# Tuning a minibinder against a reverse transcriptase-like protein

The surface this binder covers has three parts: an exposed strand, a helical face that mixes greasy side chains with arginines, and a long loop rich in hydrophobic residues. It belongs to a reverse transcriptase-like protein from Brevibacillus gelatini. Every structure and outcome here is a computer prediction, and none has been measured in the lab.

Target sequence: MLHKAYFDASYNWSNGTATLAYVIYNPKKKAIDKEIFITTTDDSNHAEWIALARLLRKLKELGIKNVIICGDNRNVIDIANGRGKGERNVSKRKIIEEYIPHFKNITFKWVARNENNEADRLSKNKKVKGVKNKIVKDTYITIPKMFDFNFKYREKKKKVIAK

The starting 93-residue minibinder: MNEPFTVEELKRLPRRVLENILEAYETGFDDPEVRKAVEISDPESLFKILARRPQFSERERAFYAEIARQLEGRPSVSKEAMIRRLKKALAQQ

Co-folded model of the target and the binder:
């Protein structure tokens, strides 16, 4: 049973954010998973690599053993195929290699941009029906009250002990 | 979009928590699951993993679980950016 998956990323040079996307098709060419993720990255190649790594993790989580993975970034596909030998790519290659043993048959295939349409669309569209897309408006991480309380209690107890 | 974990937010965390998070990013606690979550810029998964570590106290695990819950669906922060912010926050305490 051969699955086919596509990944892409759109990188915003002005603020260093990237939108990552992938789509997974089953052997009947039905999309069984489409995901969009937003993160900071160093450049567009870094963004595409993270999209690939997240796709590999998802394929493993789904138990998919036979897959063709397609992307339109030659550098990232070359790294996945072991052709990018620069030392700066060592950790990226290591992560991909840790996923490889899960698969019985896995192929990393370069495709032209016009053959990567759905992943490209997803990487440029933050709201698509049927996609795991949990976009949260302007909110900040809230420190749990119980942890703040414990900090004050420890400070007071420490003071007593020292006397 | 507002990204989580600004230096100002991180400075409010207890020093021990900042040190634990930095160690997770720098060493992965010698745990492949931690290292992968860090390398693929997935702090939601990272904090879910930390919330299950028996080496942390129950209260510390509950804190990591709450952080993971708040990260759901939000933009993430890369490994490199997170390390820089953690180090800056620690230096300012």
């Amino acid at each position: 049973m051969l699955h086919k998956a596509y990944f892409d990323a759109s990188y915003n040079w002005s603020n260093g954010t990237a939108t990552l996307a992938y789509v997974i098709y089953n052997p009947k060419k039905k999309a069984i998973d489409k995901e969009i993720f937003i993160t900071t990255t160093d450049d567009s190649n870094h963004a595409e690599w993270i999209a690939l790594a997240r796709l590999l993790r998802k394929l493993k989580e789904l138990g998919i053993k036979n897959v063709i993975i397609c992307g339109d970034n030659r550098n990232v596909i070359d790294i996945a195929n072991g052709r990018g030998k620069g030392e700066r790519n060592v950790s990226k290659r290591k992560i991909i290699e840790e996923y490889i043993p899960h698969f019985k048959n896995i192929t990393f295939k370069w495709v032209a941009r016009n053959e990567n349409n759905e992943a490209d669309r997803l990487s440029k569209n933050k709201k698509v029906k049927g996609v795991k897309n949990k976009i949260v408006k302007d909110t900040y991480i809230t420190i749990p009250k119980m942890f703040d309380f414990n900090f004050k209690y420890r400070e007071k107890k420490k003071k007593v002990i020292a006397k | 979009m507002n990204e989580p974990f600004t230096v100002e937010e991180l400075k409010r965390l207890p020093r021990r928590v900042l040190e634990n998070i930095l160690e997770a990013y720098e060493t992965g606690f010698d745990d492949p699951e931690v290292r992968k979550a860090v390398e693929i810029s997935d702090p939601e998964s990272l904090f879910k993993i930390l919330a299950r570590r028996p080496q942390f106290s129950e209260r510390e695990r509950a804190f990591y679980a709450e952080i993971a819950r708040q990260l759901e669906g939000r933009p993430s922060v890369s490994k490199e950016a997170m390390i820089r912010r953690l180090k800056k926050a620690l230096a300012q305490q």

Each mutant is made from, and compared with, the best design so far. Its mutations carry forward only if the prediction improves.

## E60L

Q: Is this binder improved by E60L?

A: It appears not; predicted binding worsens. Glu60, in the binder's fifth helix, only grazes the target's Phe147. Leucine might seem a better neighbour for an aromatic ring, but the mutant cannot be placed confidently on the target. So faint a contact doesn't explain the loss.

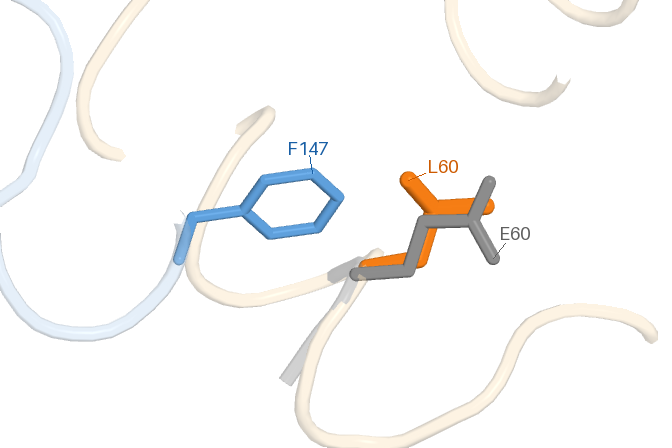
E60L overlaid on the earlier pose near target Phe147, with the old side chain gray, the new one orange and target residues blue. The close-ups each come from a single predicted structure, whose polar contacts are dashed; a bond that most other predictions lack is treated as absent in the text.

## R59L

Q: Does R59L raise predicted binding?

A: It doesn't; it lowers it. The binder's Arg59 also lies at the fringe of target Phe147, and leucine again leaves no reliable pose. Perhaps these charged residues serve the helix itself better than a greasy side chain does.

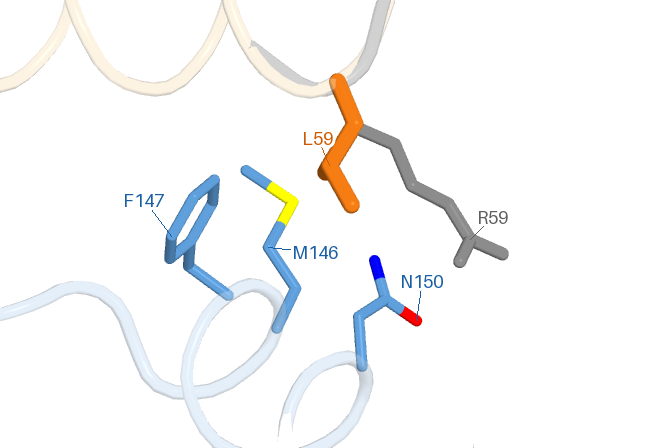
R59L overlaid on the earlier pose, with target Met146, Phe147 and Asn150.

## S41D

Q: Suppose we introduce S41D. Is binding predicted to drop?

A: Yes, it is. Ser41, in a binder loop, rests against the target's Ile50 while its backbone hydrogen bonds to target Arg54. With aspartate, the pose becomes uncertain. Even with an arginine nearby, a larger, charged group may be hard to accommodate against isoleucine.

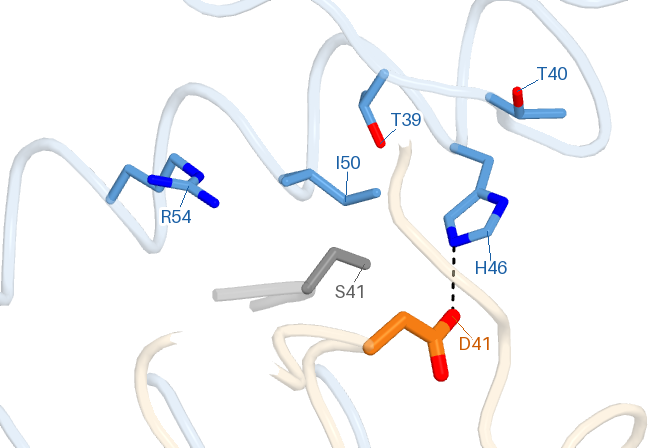
S41D among target Thr39, Thr40, His46, Ile50 and Arg54.

## D42L

Q: Does D42L make a better binder?

A: Apparently not; modelled binding weakens. Asp42, next along the binder loop, lies against the target's Arg57 and forms a salt bridge with it. Leucine cannot pair with that positive charge, which plausibly explains why the mutant finds no convincing placement.

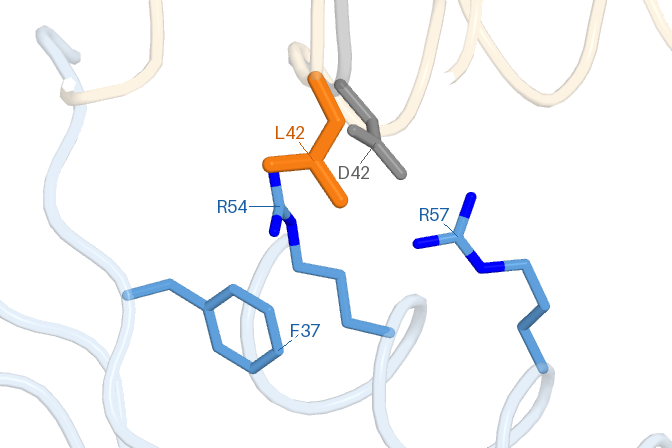
D42L overlaid on the earlier pose, with target Phe37, Arg54 and Arg57.

## L13F and D42E

Q: Do L13F and D42E together raise predicted binding?

A: They don't; they lower it. The binder's Leu13 sits in a loop against target Ile143, and its Asp42 pairs with target Arg57. Both mutations keep the general chemistry while adding size, yet no dependable pose emerges. Either could be responsible.

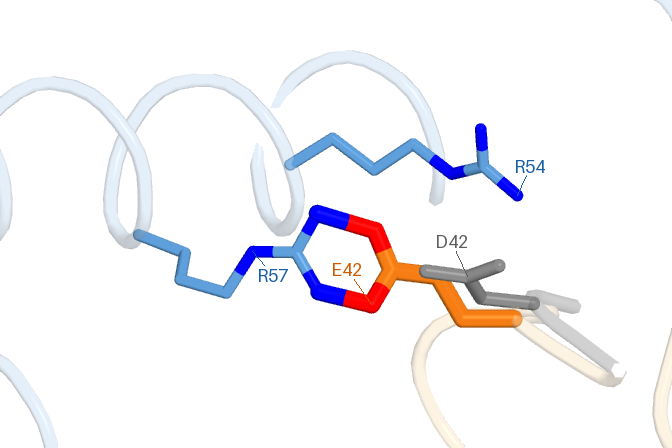
D42E beside target Arg54 and Arg57.

## K36I

Q: Assume K36I is introduced. Is binding predicted to drop?

A: No, it's predicted to rise. Lys36, in the binder's third helix, holds a positive charge close to the target's Lys60. Isoleucine removes that charge and lightly brushes target Ile95, Glu98 and Tyr99. With such light contacts, relief from repulsion may matter more than new packing.

Elsewhere, binder Ser41 gains contact with target Thr39, while binder Met1 and Arg74 leave target Ile38 and Val136, respectively. K36I carries forward.

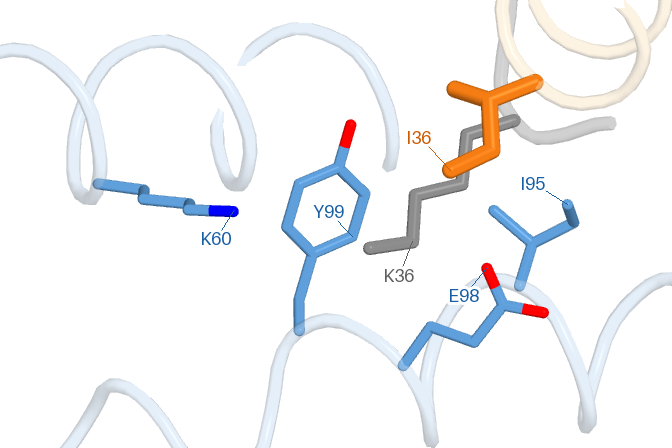
K36I with target Lys60, Ile95, Glu98 and Tyr99.

## E3W

Q: Is the K36I design improved by E3W?

A: It appears so; predicted binding strengthens. Glu3, in the binder's opening loop, hardly reaches target Thr40 and Tyr140. Tryptophan spreads across the target's strand residues Thr17, Ile38, Thr39 and Thr40. Threonine has a methyl group as well as a hydroxyl, so this patch probably offers a broad ring useful nonpolar surface.

The binder also gains packing between its Ile40 and target Trp49, a salt bridge from its Asp42 to target Arg54, and a hydrogen bond from its Ser45 to target Arg57. The best design so far now carries E3W and K36I.

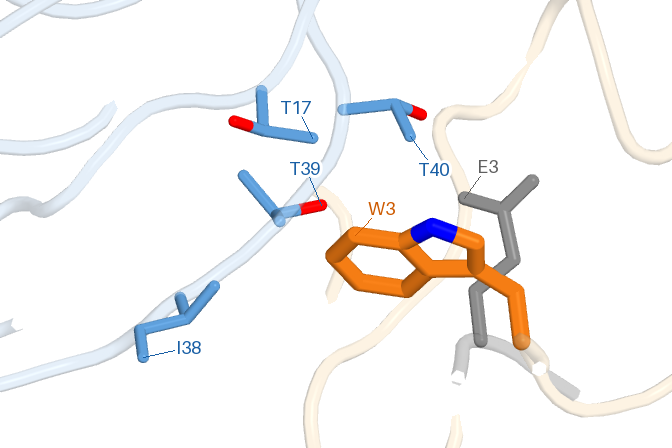
E3W with target Thr17, Ile38, Thr39 and Thr40.

## E66D

Q: Does E66D raise computed binding?

A: It doesn't; binding is about flat. Glu66, in the binder's fifth helix, just skims target Pro144, and the shorter aspartate makes no lasting contact. Elsewhere, some packing is gained and some polar links go, including the bridge from binder Asp42 to target Arg54. These changes may be minor or may cancel. Glu66 stays.

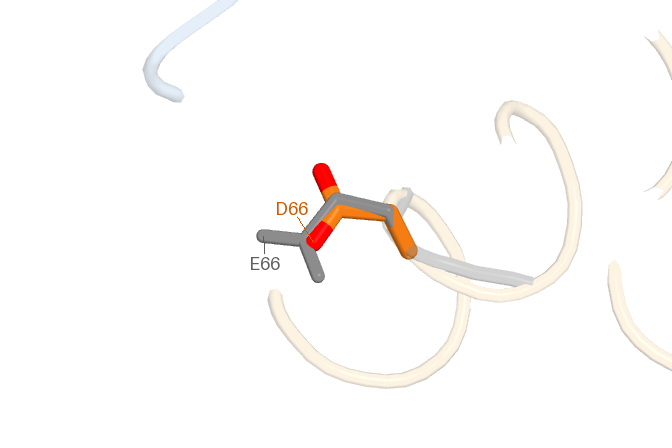
E66D with the old binder overlaid on the new pose and no target residue near enough to draw.

## E9A and P32A

Q: Suppose E9A and P32A go in together. Is binding predicted to drop?

A: No, it's predicted to stay roughly level. In the binder's first helix, Ala9 gives up glutamate's hydrogen bond to the backbone of target Ile141. In its third, Ala32 grazes target Glu98 much as proline does. The pose shifts, and binder Arg59 loses a hydrogen bond to the backbone of target Met146. These bonds seem dispensable here, but neither mutation is kept.

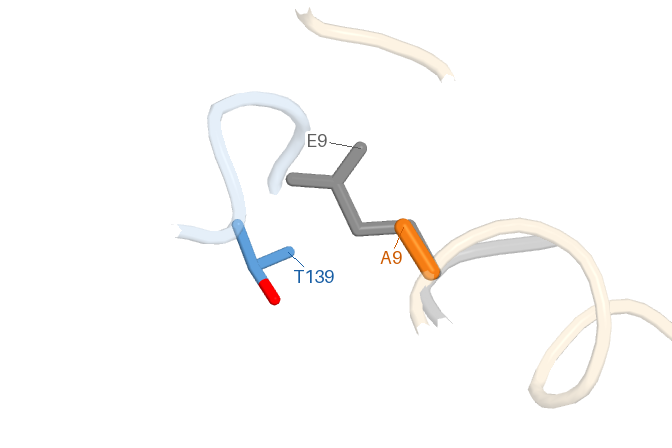
E9A near target Thr139, with the old binder overlaid on the new pose.

## R74Y

Q: Is the binder improved by R74Y?

A: It appears not; predicted binding worsens. From a binder loop, Arg74 leans on target Asp138 and hydrogen bonds to the target backbone there and at Tyr140. Tyrosine trades this for packing against target Ile141. The pose shifts and other contacts go, including binder Ile40 against target Trp49. Arginine's several hydrogen bond donors probably suit this exposed backbone better than a ring does.

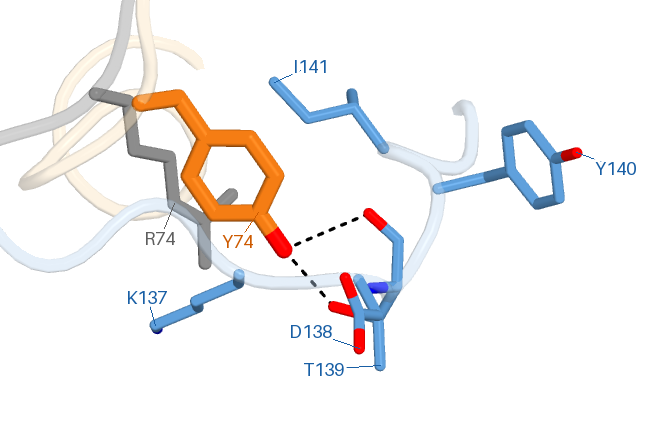
R74Y alongside the target loop from Lys137 to Ile141.

## I40E

Q: Does I40E raise predicted binding?

A: It doesn't; it lowers it sharply. Ile40, in the binder's third helix, nestles against target Trp49, Arg54 and Arg57. With glutamate, there is no trustworthy pose. Two arginines might seem to invite an acid, but their long stems also offer hydrocarbon surface. Together with the tryptophan, they likely form a hydrophobic seat where burying a charge is costly.

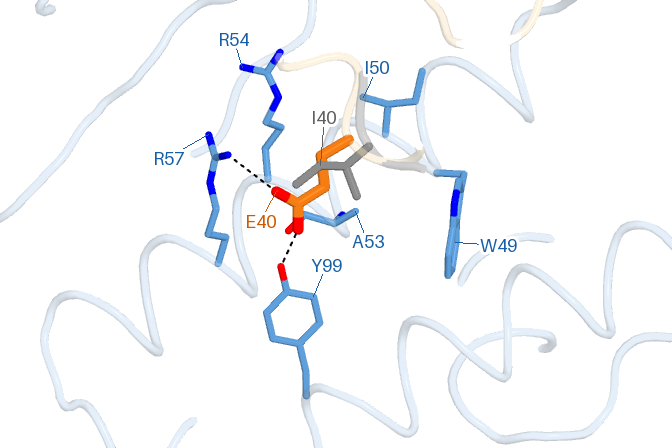
I40E among target Trp49, Ile50, Ala53, Arg54, Arg57 and Tyr99.

## S41Y

Q: Assume S41Y is introduced. Is binding expected to fall?

A: Yes, it's predicted to fall. The binder's Ser41 now rests on target Thr39, whereas tyrosine reaches target Thr40, Thr41, His46 and Ile50. Meanwhile, binder Trp3 loses target Ile38, and binder Ser78 loses its backbone hydrogen bond to target Thr40. The ring seems to win its contacts at its neighbours' expense. Along with S41D, this suggests the position needs to stay small.

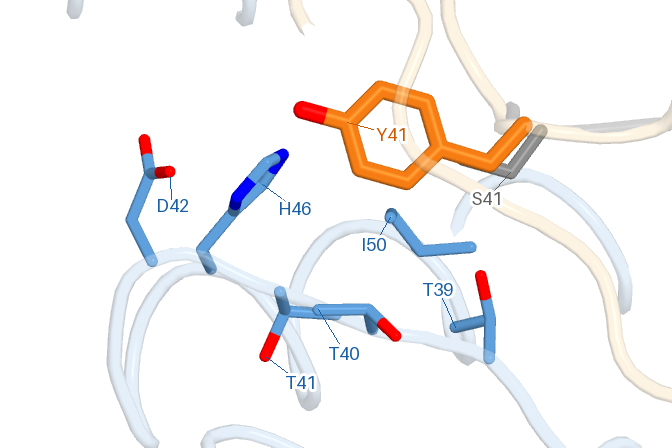
S41Y with target Thr39 through Asp42, His46 and Ile50.

## N2M

Q: Does N2M improve the binder?

A: It appears not; the prediction hardly changes. The binder's Asn2 makes only glancing contact with target Thr139 and Tyr140. Methionine lies against target Asp138 and Tyr140, and its backbone hydrogen bonds to that aspartate. Extra contacts may be worth little at a chain end, which is often mobile. Asn2 stays.

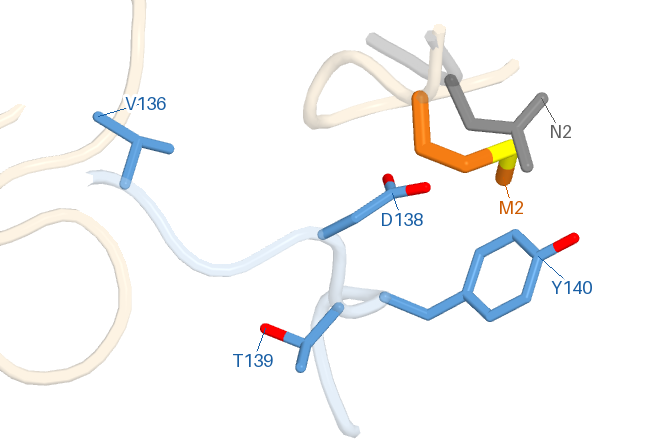
N2M near target Val136, Asp138, Thr139 and Tyr140.

## S76T and E80Q

Q: Do S76T and E80Q together raise predicted binding?

A: They do, by a large margin. In the best design so far, the binder's loop residue Ser76 pairs backbone to backbone with target Ile38 and hydrogen bonds to target Thr39. Threonine keeps both links and adds backbone hydrogen bonds to target Thr39 and Thr40. Its branched side chain favors an extended shape, which may help it lie along the strand.

In the binder's sixth helix, Gln80 makes no steady contact but removes a negative charge near the target's Asp42. Either mutation, or both, could account for the gain, and both carry forward.

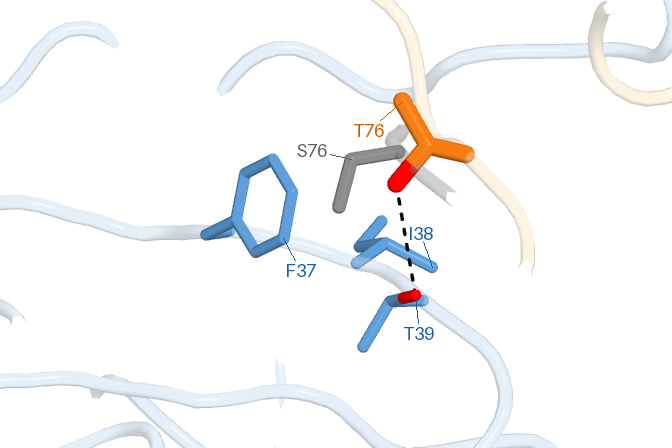
S76T beside target Phe37, Ile38 and Thr39.

## R59L and T76N

Q: Suppose we add R59L and T76N. Is binding predicted to drop?

A: Yes, steeply. The binder's Arg59 only brushes target Asp148, while leucine settles against target Phe147. Binder Asn76 gains a hydrogen bond to target Arg54 but loses threonine's backbone pairing with target Thr40 and its side-chain bond to Thr39. Binder Pro75 also leaves target Ile38. Weaker strand pairing is a plausible cause, although R59L alone hurts the starting design and may share the blame.

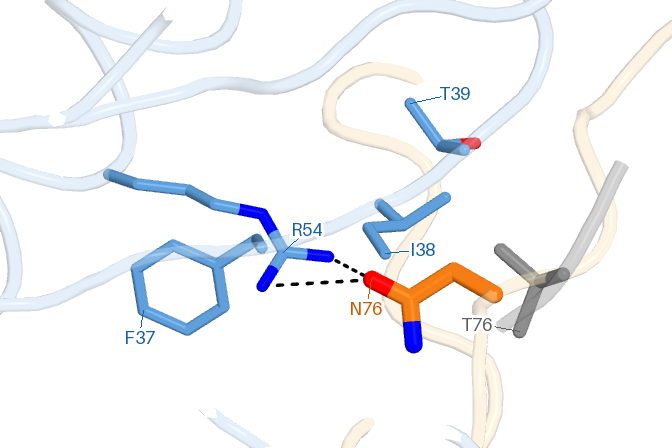
T76N with target Phe37, Ile38, Thr39 and Arg54.

## T76D

Q: Is the binder improved by T76D?

A: It appears not; predicted binding is far worse. Aspartate forms a salt bridge with target Arg54 and still touches target Thr39, but gives up threonine's hydrogen bonds to Thr39 and Thr40. Binder Ser78 gains a hydrogen bond to target Thr40, while binder Ser41 loses target Thr39. This single mutation shows that position 76 matters in the predictions, and suggests that a salt bridge cannot replace a close fit to the strand.

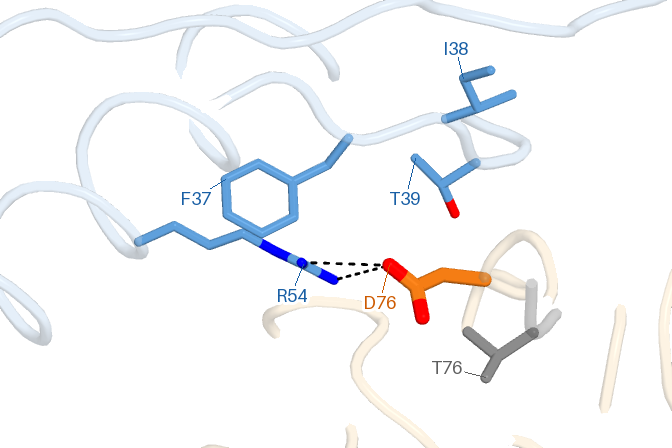
T76D with target Phe37, Ile38, Thr39 and Arg54.

## E3W, K36I, S76T and E80Q together

The best design overall carries these four mutations. It is predicted to bind far better than the start, with a confidently modelled interface.

Final sequence: MNWPFTVEELKRLPRRVLENILEAYETGFDDPEVRIAVEISDPESLFKILARRPQFSERERAFYAEIARQLEGRPTVSKQAMIRRLKKALAQQ

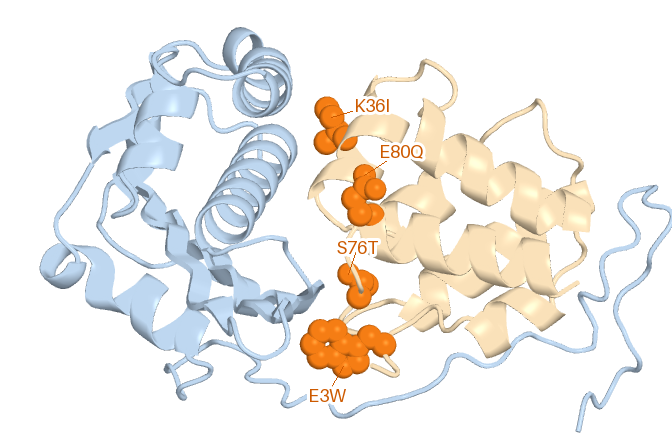
The final complex, with the target pale blue, the binder pale orange and the side chains changed from the start as orange spheres.

## What this target wants from a binder

Along the target strand from Ile38 to Thr40, the predictions favor backbone pairing and aromatic cover. On the binder, that means tryptophan at position 3 and threonine at 76. Asparagine and aspartate at 76 both reach target Arg54, but pair less fully with the strand.

On the helical face, they favor a hydrophobic residue at binder position 40, a small serine at 41, and aspartate at 42 to meet target Arg57. They also favor avoiding like charges, with isoleucine at binder position 36 and possibly glutamine at 80, which is never tested alone.

Along the target's long loop, the favored design keeps its Arg74 for backbone hydrogen bonding, while its Phe5, Leu13 and Phe63 cover target Ile141, Ile143 and Phe147, respectively.

The predictions disfavor acids at binder positions 40, 41 and 76, tyrosine at 41 or 74, and leucine at 42, 59 or 60. Above all, they discourage gaining a new contact at the cost of the fit along the target strand.